# Reshaping a minibinder against a bacterial protein-tyrosine-phosphatase

A loop phenylalanine is the landmark of this site on a bacterial protein-tyrosine-phosphatase. A leucine and a tryptophan follow it in the same loop, another loop presents a tyrosine, and a helix adds acidic side chains.

Target sequence: MGRHVLFVCTGNLCRSPLAEGILRKLLADRGINSIKVSSAGTFALTGWPAAELALEVAFHHKVDISSHRSRPISRELLDAADLVIGMERDHIIESNVVVKDGCGKYCLLSDFGPAHSRGREIEDPYGAPFDYFVSAYREIERHVEALLDHLVEHWGLNMPTDR

Starting minibinder, 67 residues: MRRRRYSHFNLRQARYNIEAIVLHAERIEDAIRDNDDPSPDFYRYIARRLKYISFLADQVIDYLESQ

Folding the sequences together gives this model.
């Protein structure tokens, strides 16, 4: 059917729900409905909403993550994904512990975008002031926009005709 | 400014952190009990989880001490 992008962070409360929400919004804005987007955490509890400040920063950008509920990574999720995208190298390491990456589908979010920023880890804003959430949002958005460009090009996505 | 602004950390988030600490401590105990021949990767796995527990605990301490 369609392809599946899985974002992974530690708690599944801040970074990966933001990345998921941003990509869903960008896909919806372009009328693309063939990609499933989800998120999980390497050390996540099940069933918790996104962090309050993650909800707030998302709301300021018209990104709706209010229905998000945290969940841990699993063999089932990792096997089903066509891309598994971590915020830090530890997310890739922990995912490999659960399911070894035989296909080369595990990568960093920062691997998408300008060369000077590739390989950079996205710092966990959990428990930090709101400015850290703003900074994390902007960094995640930049790389998610580049990811979408990659998906359009390499997955043969057709965007609706504008004008 | 002389004092750094702290987050909107609250009692509900502190309870979340405590639940997560308990869960991960239990997982560490199970992992140690079930591993007859631990490797260096196993010890790094345990250390990473303990570092995360420490981070969660520090947040709760900071919150409580700011009340």

All structures and binding effects here were computed, and none was measured.

At the start, the binder's first helix lay along target F43, L45 and W48. Its second helix reached target D90 and E94 as well as F43, and both helices met target Y126.

## 1. R48N

The first step assessed R48N, whose predicted binding was weaker than that of the starting design. On helix 2, R48 had rested against target D90 and formed a salt bridge with target E94. A short, neutral asparagine probably could not replace that pairing, although the variant had no reliable pose to inspect. R48 stayed.

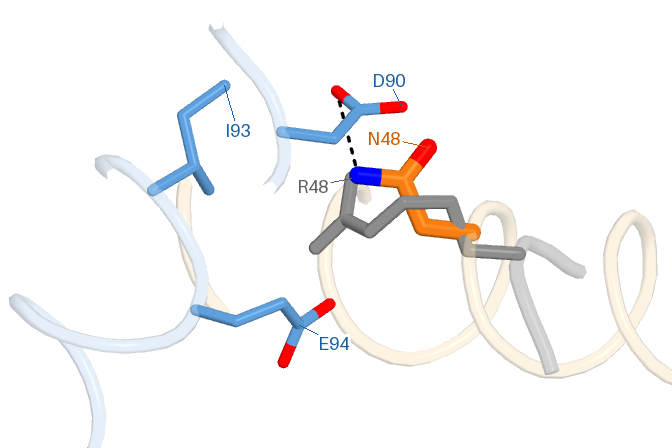
R48N near target D90, I93 and E94, with the old side chain gray, the new one orange and target residues blue. In every panel, a dashed line is a polar contact in that particular model; some don't hold up in repeat predictions, and the text doesn't count them.

## 2. R5Y + N10S + Y16M + H24L

Next came R5Y + N10S + Y16M + H24L, and predicted affinity improved over the start. Loop residues R5 and N10 had only grazed target P129 and E52, respectively, and their replacements made no lasting contact. On helix 1, M16 kept the tyrosine's contact with target W48 but gave up target L13 and L45. L24 lost the histidine's hydrogen bond to the target F43 backbone and lay against both F43 and target L45, a plausible home for a nonpolar side chain.

The pose also shifted. Binder Q13 gained a hydrogen bond to target Y126 as F9 left that ring, A20 moved from target L45 to W48, and R27 reached target F43. No single substitution could be credited, and all four were carried forward.

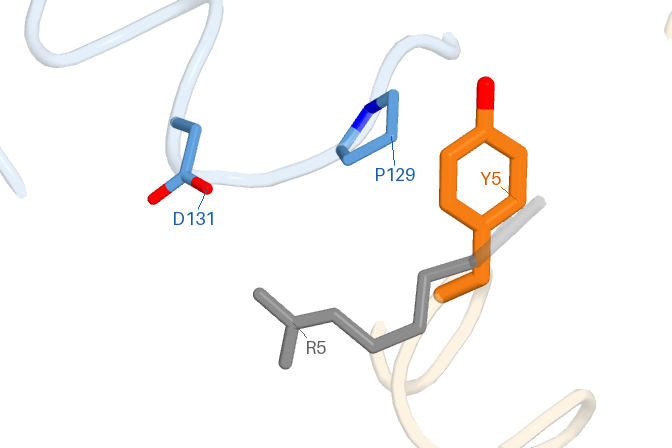
R5Y with target P129 and D131.

## 3. A20G

The binder was changed by A20G, and predicted binding fell far below that of the best design so far. The helix 1 alanine had sat against target W48, whereas glycine only brushed target L45 and W48. Losing the methyl group probably loosened the fit and may have destabilized the helix. A new contact between binder Y45 and target E94 did not compensate, and A20 stayed.

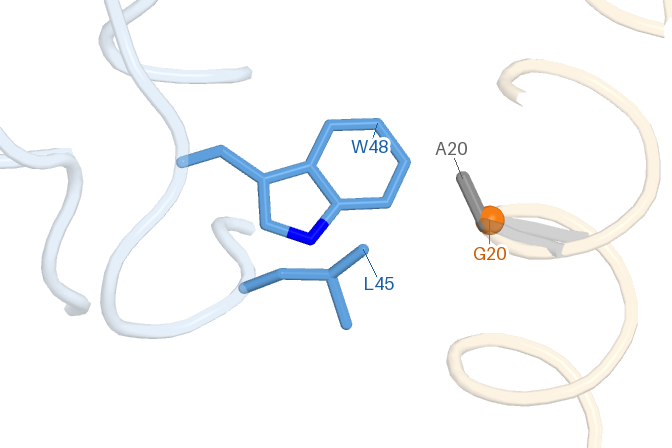
A20G with target L45 and W48.

## 4. Q13F + E19V + L24F + Y52L

The Q13F + E19V + L24F + Y52L variant was expected to bind far more weakly than the best design so far. On helix 1, Q13 had hydrogen-bonded to target Y126, E19 had touched target W48, and L24 had met target F43 and L45. On helix 2, Y52 had covered target T10 and F43. With no dependable pose, the loss could not be assigned to any one substitution, and the set was dropped.

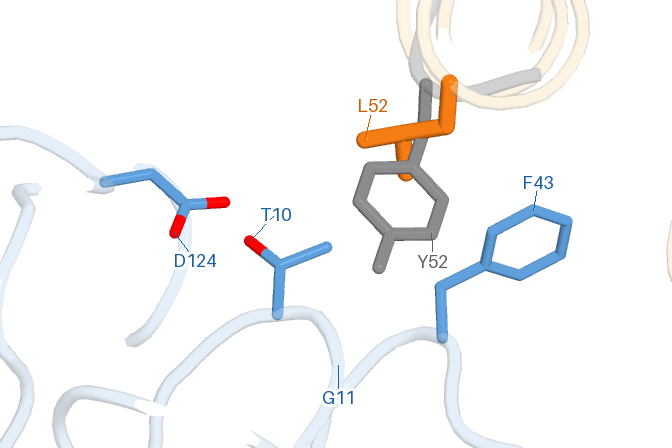
Y52L with target T10, G11, F43 and D124.

## 5. L23Y + L24V + R27W + Q59F

Modelling estimated that L23Y + L24V + R27W + Q59F greatly diminished binding. The helix 1 leucines had lain over the patch formed by target F43 and L45. Binder R27 and Q59 had hydrogen-bonded to the target backbone at A44 and Y126, respectively. The added rings may have crowded the interface, and phenylalanine cannot supply glutamine's hydrogen bond, but the variant could not be placed with confidence. None was kept.

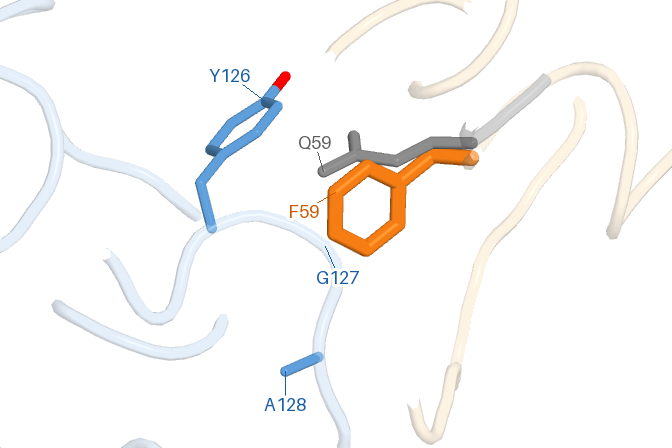
Q59F with target Y126, G127 and A128, the variant laid onto the earlier design's pose.

## 6. M16L + N17L + R48L + F55M

Set against the best design so far, M16L + N17L + R48L + F55M was a far weaker predicted binder. M16 had touched target W48, and F55 target D124 and Y126. Leucines could reproduce neither the N17 hydrogen bond to target Y126 nor the R48 salt bridge to target E94. Those polar losses were plausible causes, but the pose was uncertain and the effects inseparable. The set was discarded.

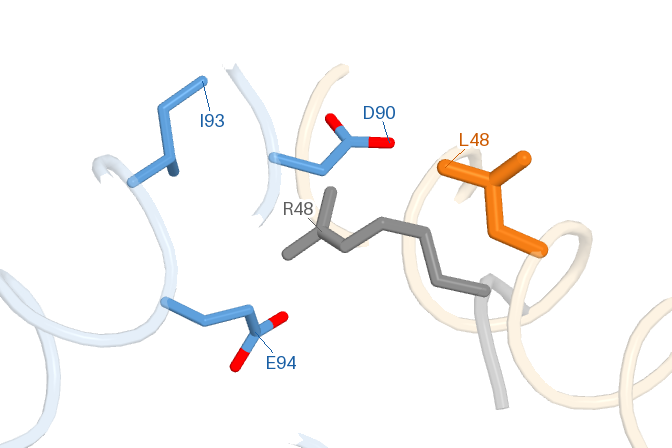
R48L with target D90, I93 and E94.

## 7. N17K

Assessed alone, N17K gave much weaker predicted binding than the best design so far. The helix 1 lysine still touched target Y126, but the asparagine's hydrogen bond to it disappeared, as did that from Q13. Binder Y45 gained contact with target E94, and Q59 a hydrogen bond to the target G127 backbone. The result suggested that polar geometry around the tyrosine mattered more than those gains, and N17 remained.

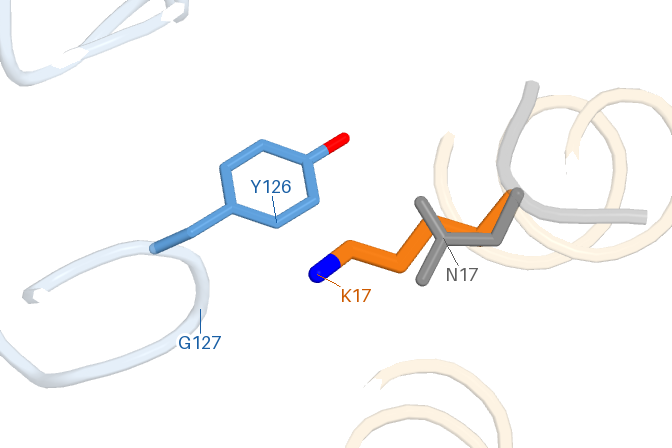
N17K with target Y126 and G127.

## 8. Y45L

With Y45L, computed affinity improved. The binder's helix 2 tyrosine had scarcely reached target E94, while leucine settled against it. The smaller side chain may have fitted better along the glutamate's nonpolar stem. Y45L joined the best design so far.

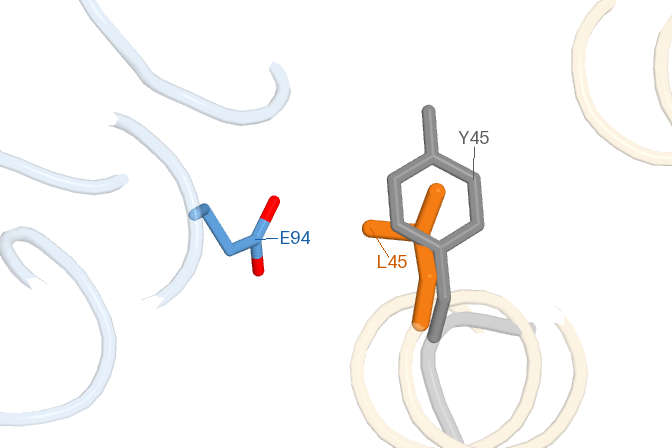
Y45L with target E94.

## 9. R4P

The binder was changed by R4P, with essentially no net effect on predicted binding. Neither residue at this loop position held a persistent contact with the target, consistent with that indifference. R4 was retained.

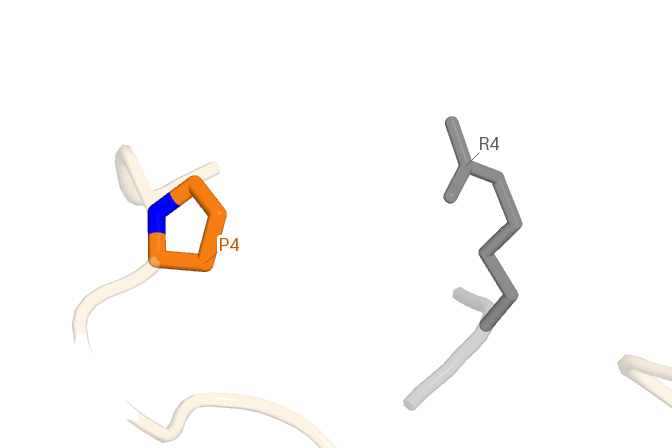
R4P, the old binder laid onto the new pose, with no target residue close enough to draw.

## 10. L24F

L24F was expected to bind far more weakly than the best design so far. Phenylalanine kept the leucine's contacts with target F43 and L45 and added target A44. Elsewhere, however, binder F9 lost target G127 and I53 lost target F43. The larger ring may have wedged the partners apart, so that a local gain cost fit elsewhere. L24 stayed.

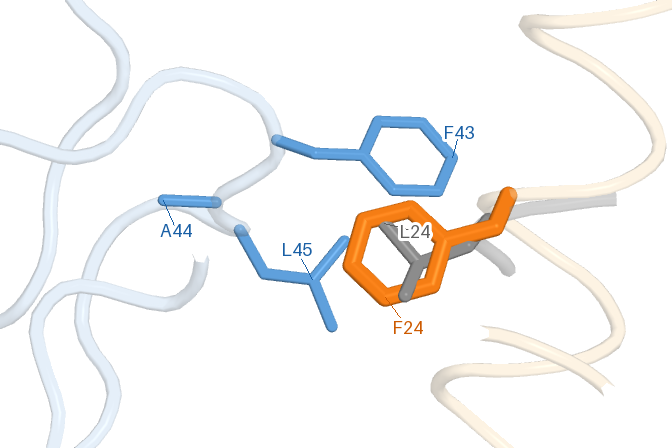
L24F with target F43, A44 and L45.

## 11. R27W

Modelling estimated that R27W sharply diminished binding. The helix 1 arginine had lain against target F43 and hydrogen-bonded to the target A44 backbone. No trustworthy pose emerged for tryptophan, but its rigid bulk may not have fitted where a flexible chain had. It was not adopted.

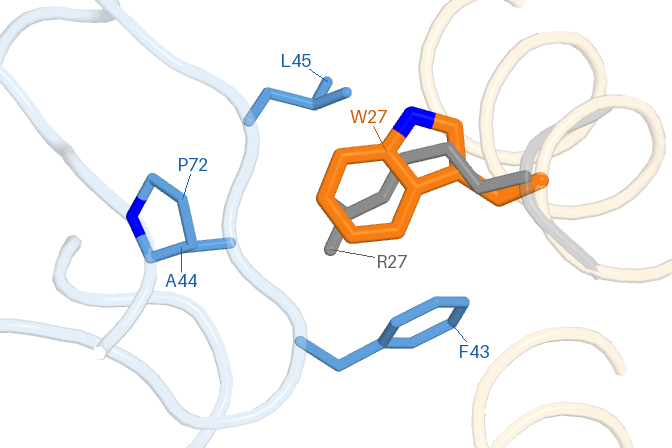
R27W with target F43, A44, L45 and P72, the variant laid onto the earlier design's pose.

## 12. L56T

Set against the best design so far, L56T was a weaker predicted binder. The helix 2 leucine had leaned on target Y126, and threonine kept that contact while adding a hydrogen bond. Binder M16 also reached target P49, Y52 reached target G11, and R48 formed a salt bridge with target D90.

In exchange, Q13 lost its hydrogen bond to target Y126, F9 left target G127, and R48 no longer nestled against target E94. Leucine's larger nonpolar surface and greater preference for helices may have outweighed the new contacts. L56 remained.

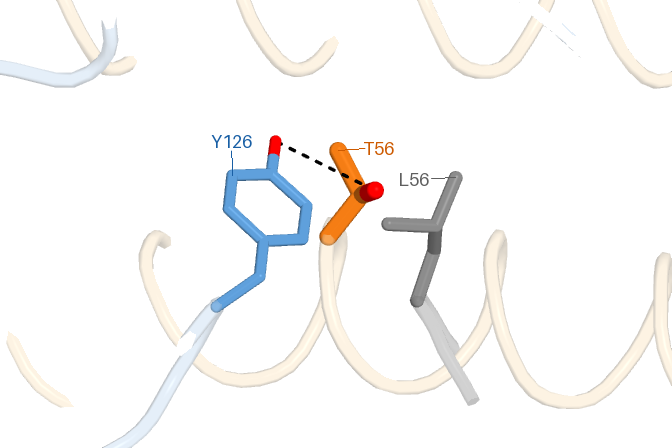
L56T with target Y126.

## 13. R27M

This step assessed R27M, whose predicted binding was stronger than that of the best design so far. Methionine stayed against target F43 while giving up the hydrogen bond to the target A44 backbone. That bond was evidently dispensable, which pointed to shape as tryptophan's problem in step 11. A flexible, uncharged chain probably suited the target's ring better. R27M was carried forward.

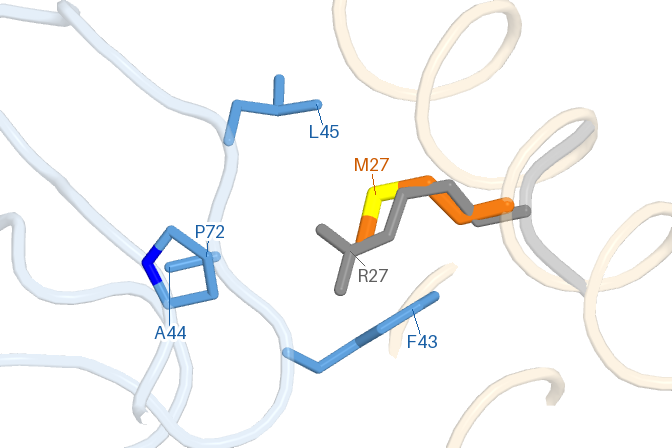
R27M with target F43, A44, L45 and P72.

## 14. I28V

Next was I28V, and predicted affinity was about maintained. Both helix 1 side chains touched target F43, so isoleucine's extra carbon seemed to contribute little. I28 was kept.

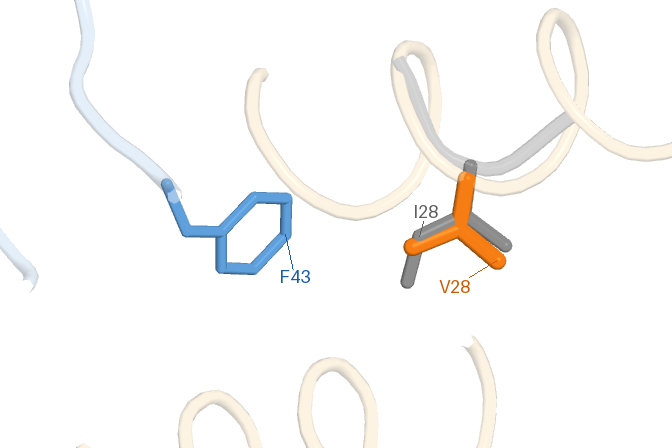
I28V with target F43.

## 15. E19I + L24K + R49Y + Q59H

The binder was changed by E19I + L24K + R49Y + Q59H, and a large impairment of predicted binding followed. I19 still touched target W48. K24 preserved the leucine's contacts and added a hydrogen bond to the target F43 backbone, while H59 extended the glutamine's backbone bonding from target Y126 to include G127. Y49 kept contact with target F43 and a hydrogen bond to the target T42 backbone, but lost the arginine's salt bridge to target E94.

That loss, or the cost of placing lysine on a nonpolar patch, may have dominated, despite a new salt bridge from R48 to target D90. The effects could not be separated, and the set was dropped.

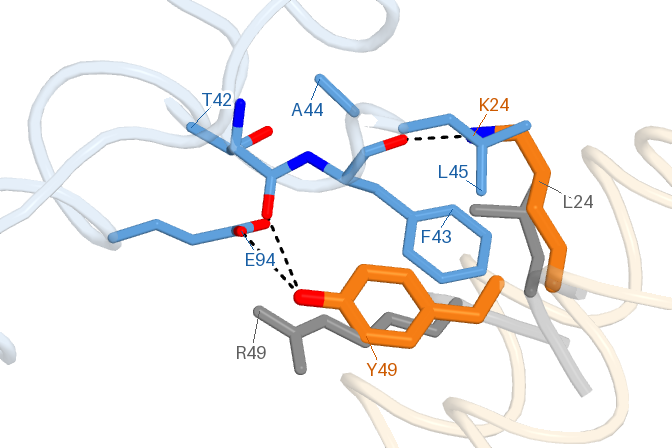
R49Y and L24K with target T42, F43, A44, L45 and E94.

## 16. A20S

A20S was expected to bind far more weakly than the best design so far. Alanine had rested on target W48, and the serine variant could not be placed reliably. Together with the glycine result, this suggested that the spot suited a methyl group and tolerated an added hydroxyl poorly. A20 stayed.

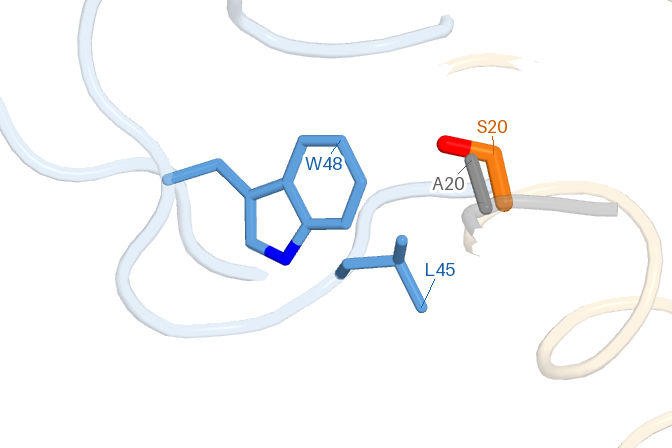
A20S with target L45 and W48, the variant laid onto the earlier design's pose.

## The final design

The overall best came from step 13 and carried R5Y + N10S + Y16M + H24L + R27M + Y45L. It was predicted to bind far better than the start, with a confidently modelled interface.

Final sequence: MRRRYYSHFSLRQARMNIEAIVLLAEMIEDAIRDNDDPSPDFYRLIARRLKYISFLADQVIDYLESQ

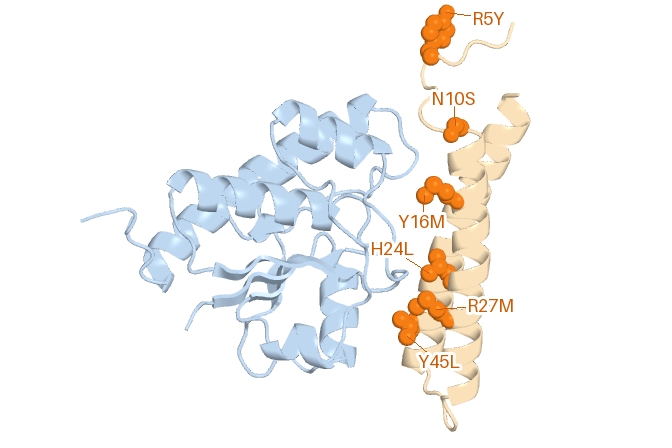
The final complex, with the target pale blue, the binder pale orange and side chains that differ from the start as orange spheres.

## What this target wants

Over target F43, L45 and W48, the predictions favored nonpolar binder side chains of modest size: alanine at 20, leucine at 24, methionine at 27, and isoleucine or valine at 28. They disfavored glycine or serine at 20, phenylalanine at 24 and tryptophan at 27.

Around target Y126, they favored a neutral hydrogen-bonding asparagine at binder position 17 and a nonpolar leucine at 56, over lysine and threonine respectively. Binder Q13, F55 and Q59 also met this tyrosine, and Y52 met target F43, though none was tested alone.

At target D90 and E94, the favored arrangement placed the binder's L45 alongside positively charged R48 and R49. Every variant that removed either arginine fared worse, although only R48 was changed in isolation. Across the site, the predictions favored preserving these pairings and a close fit over simply adding bulk or hydrogen bonds.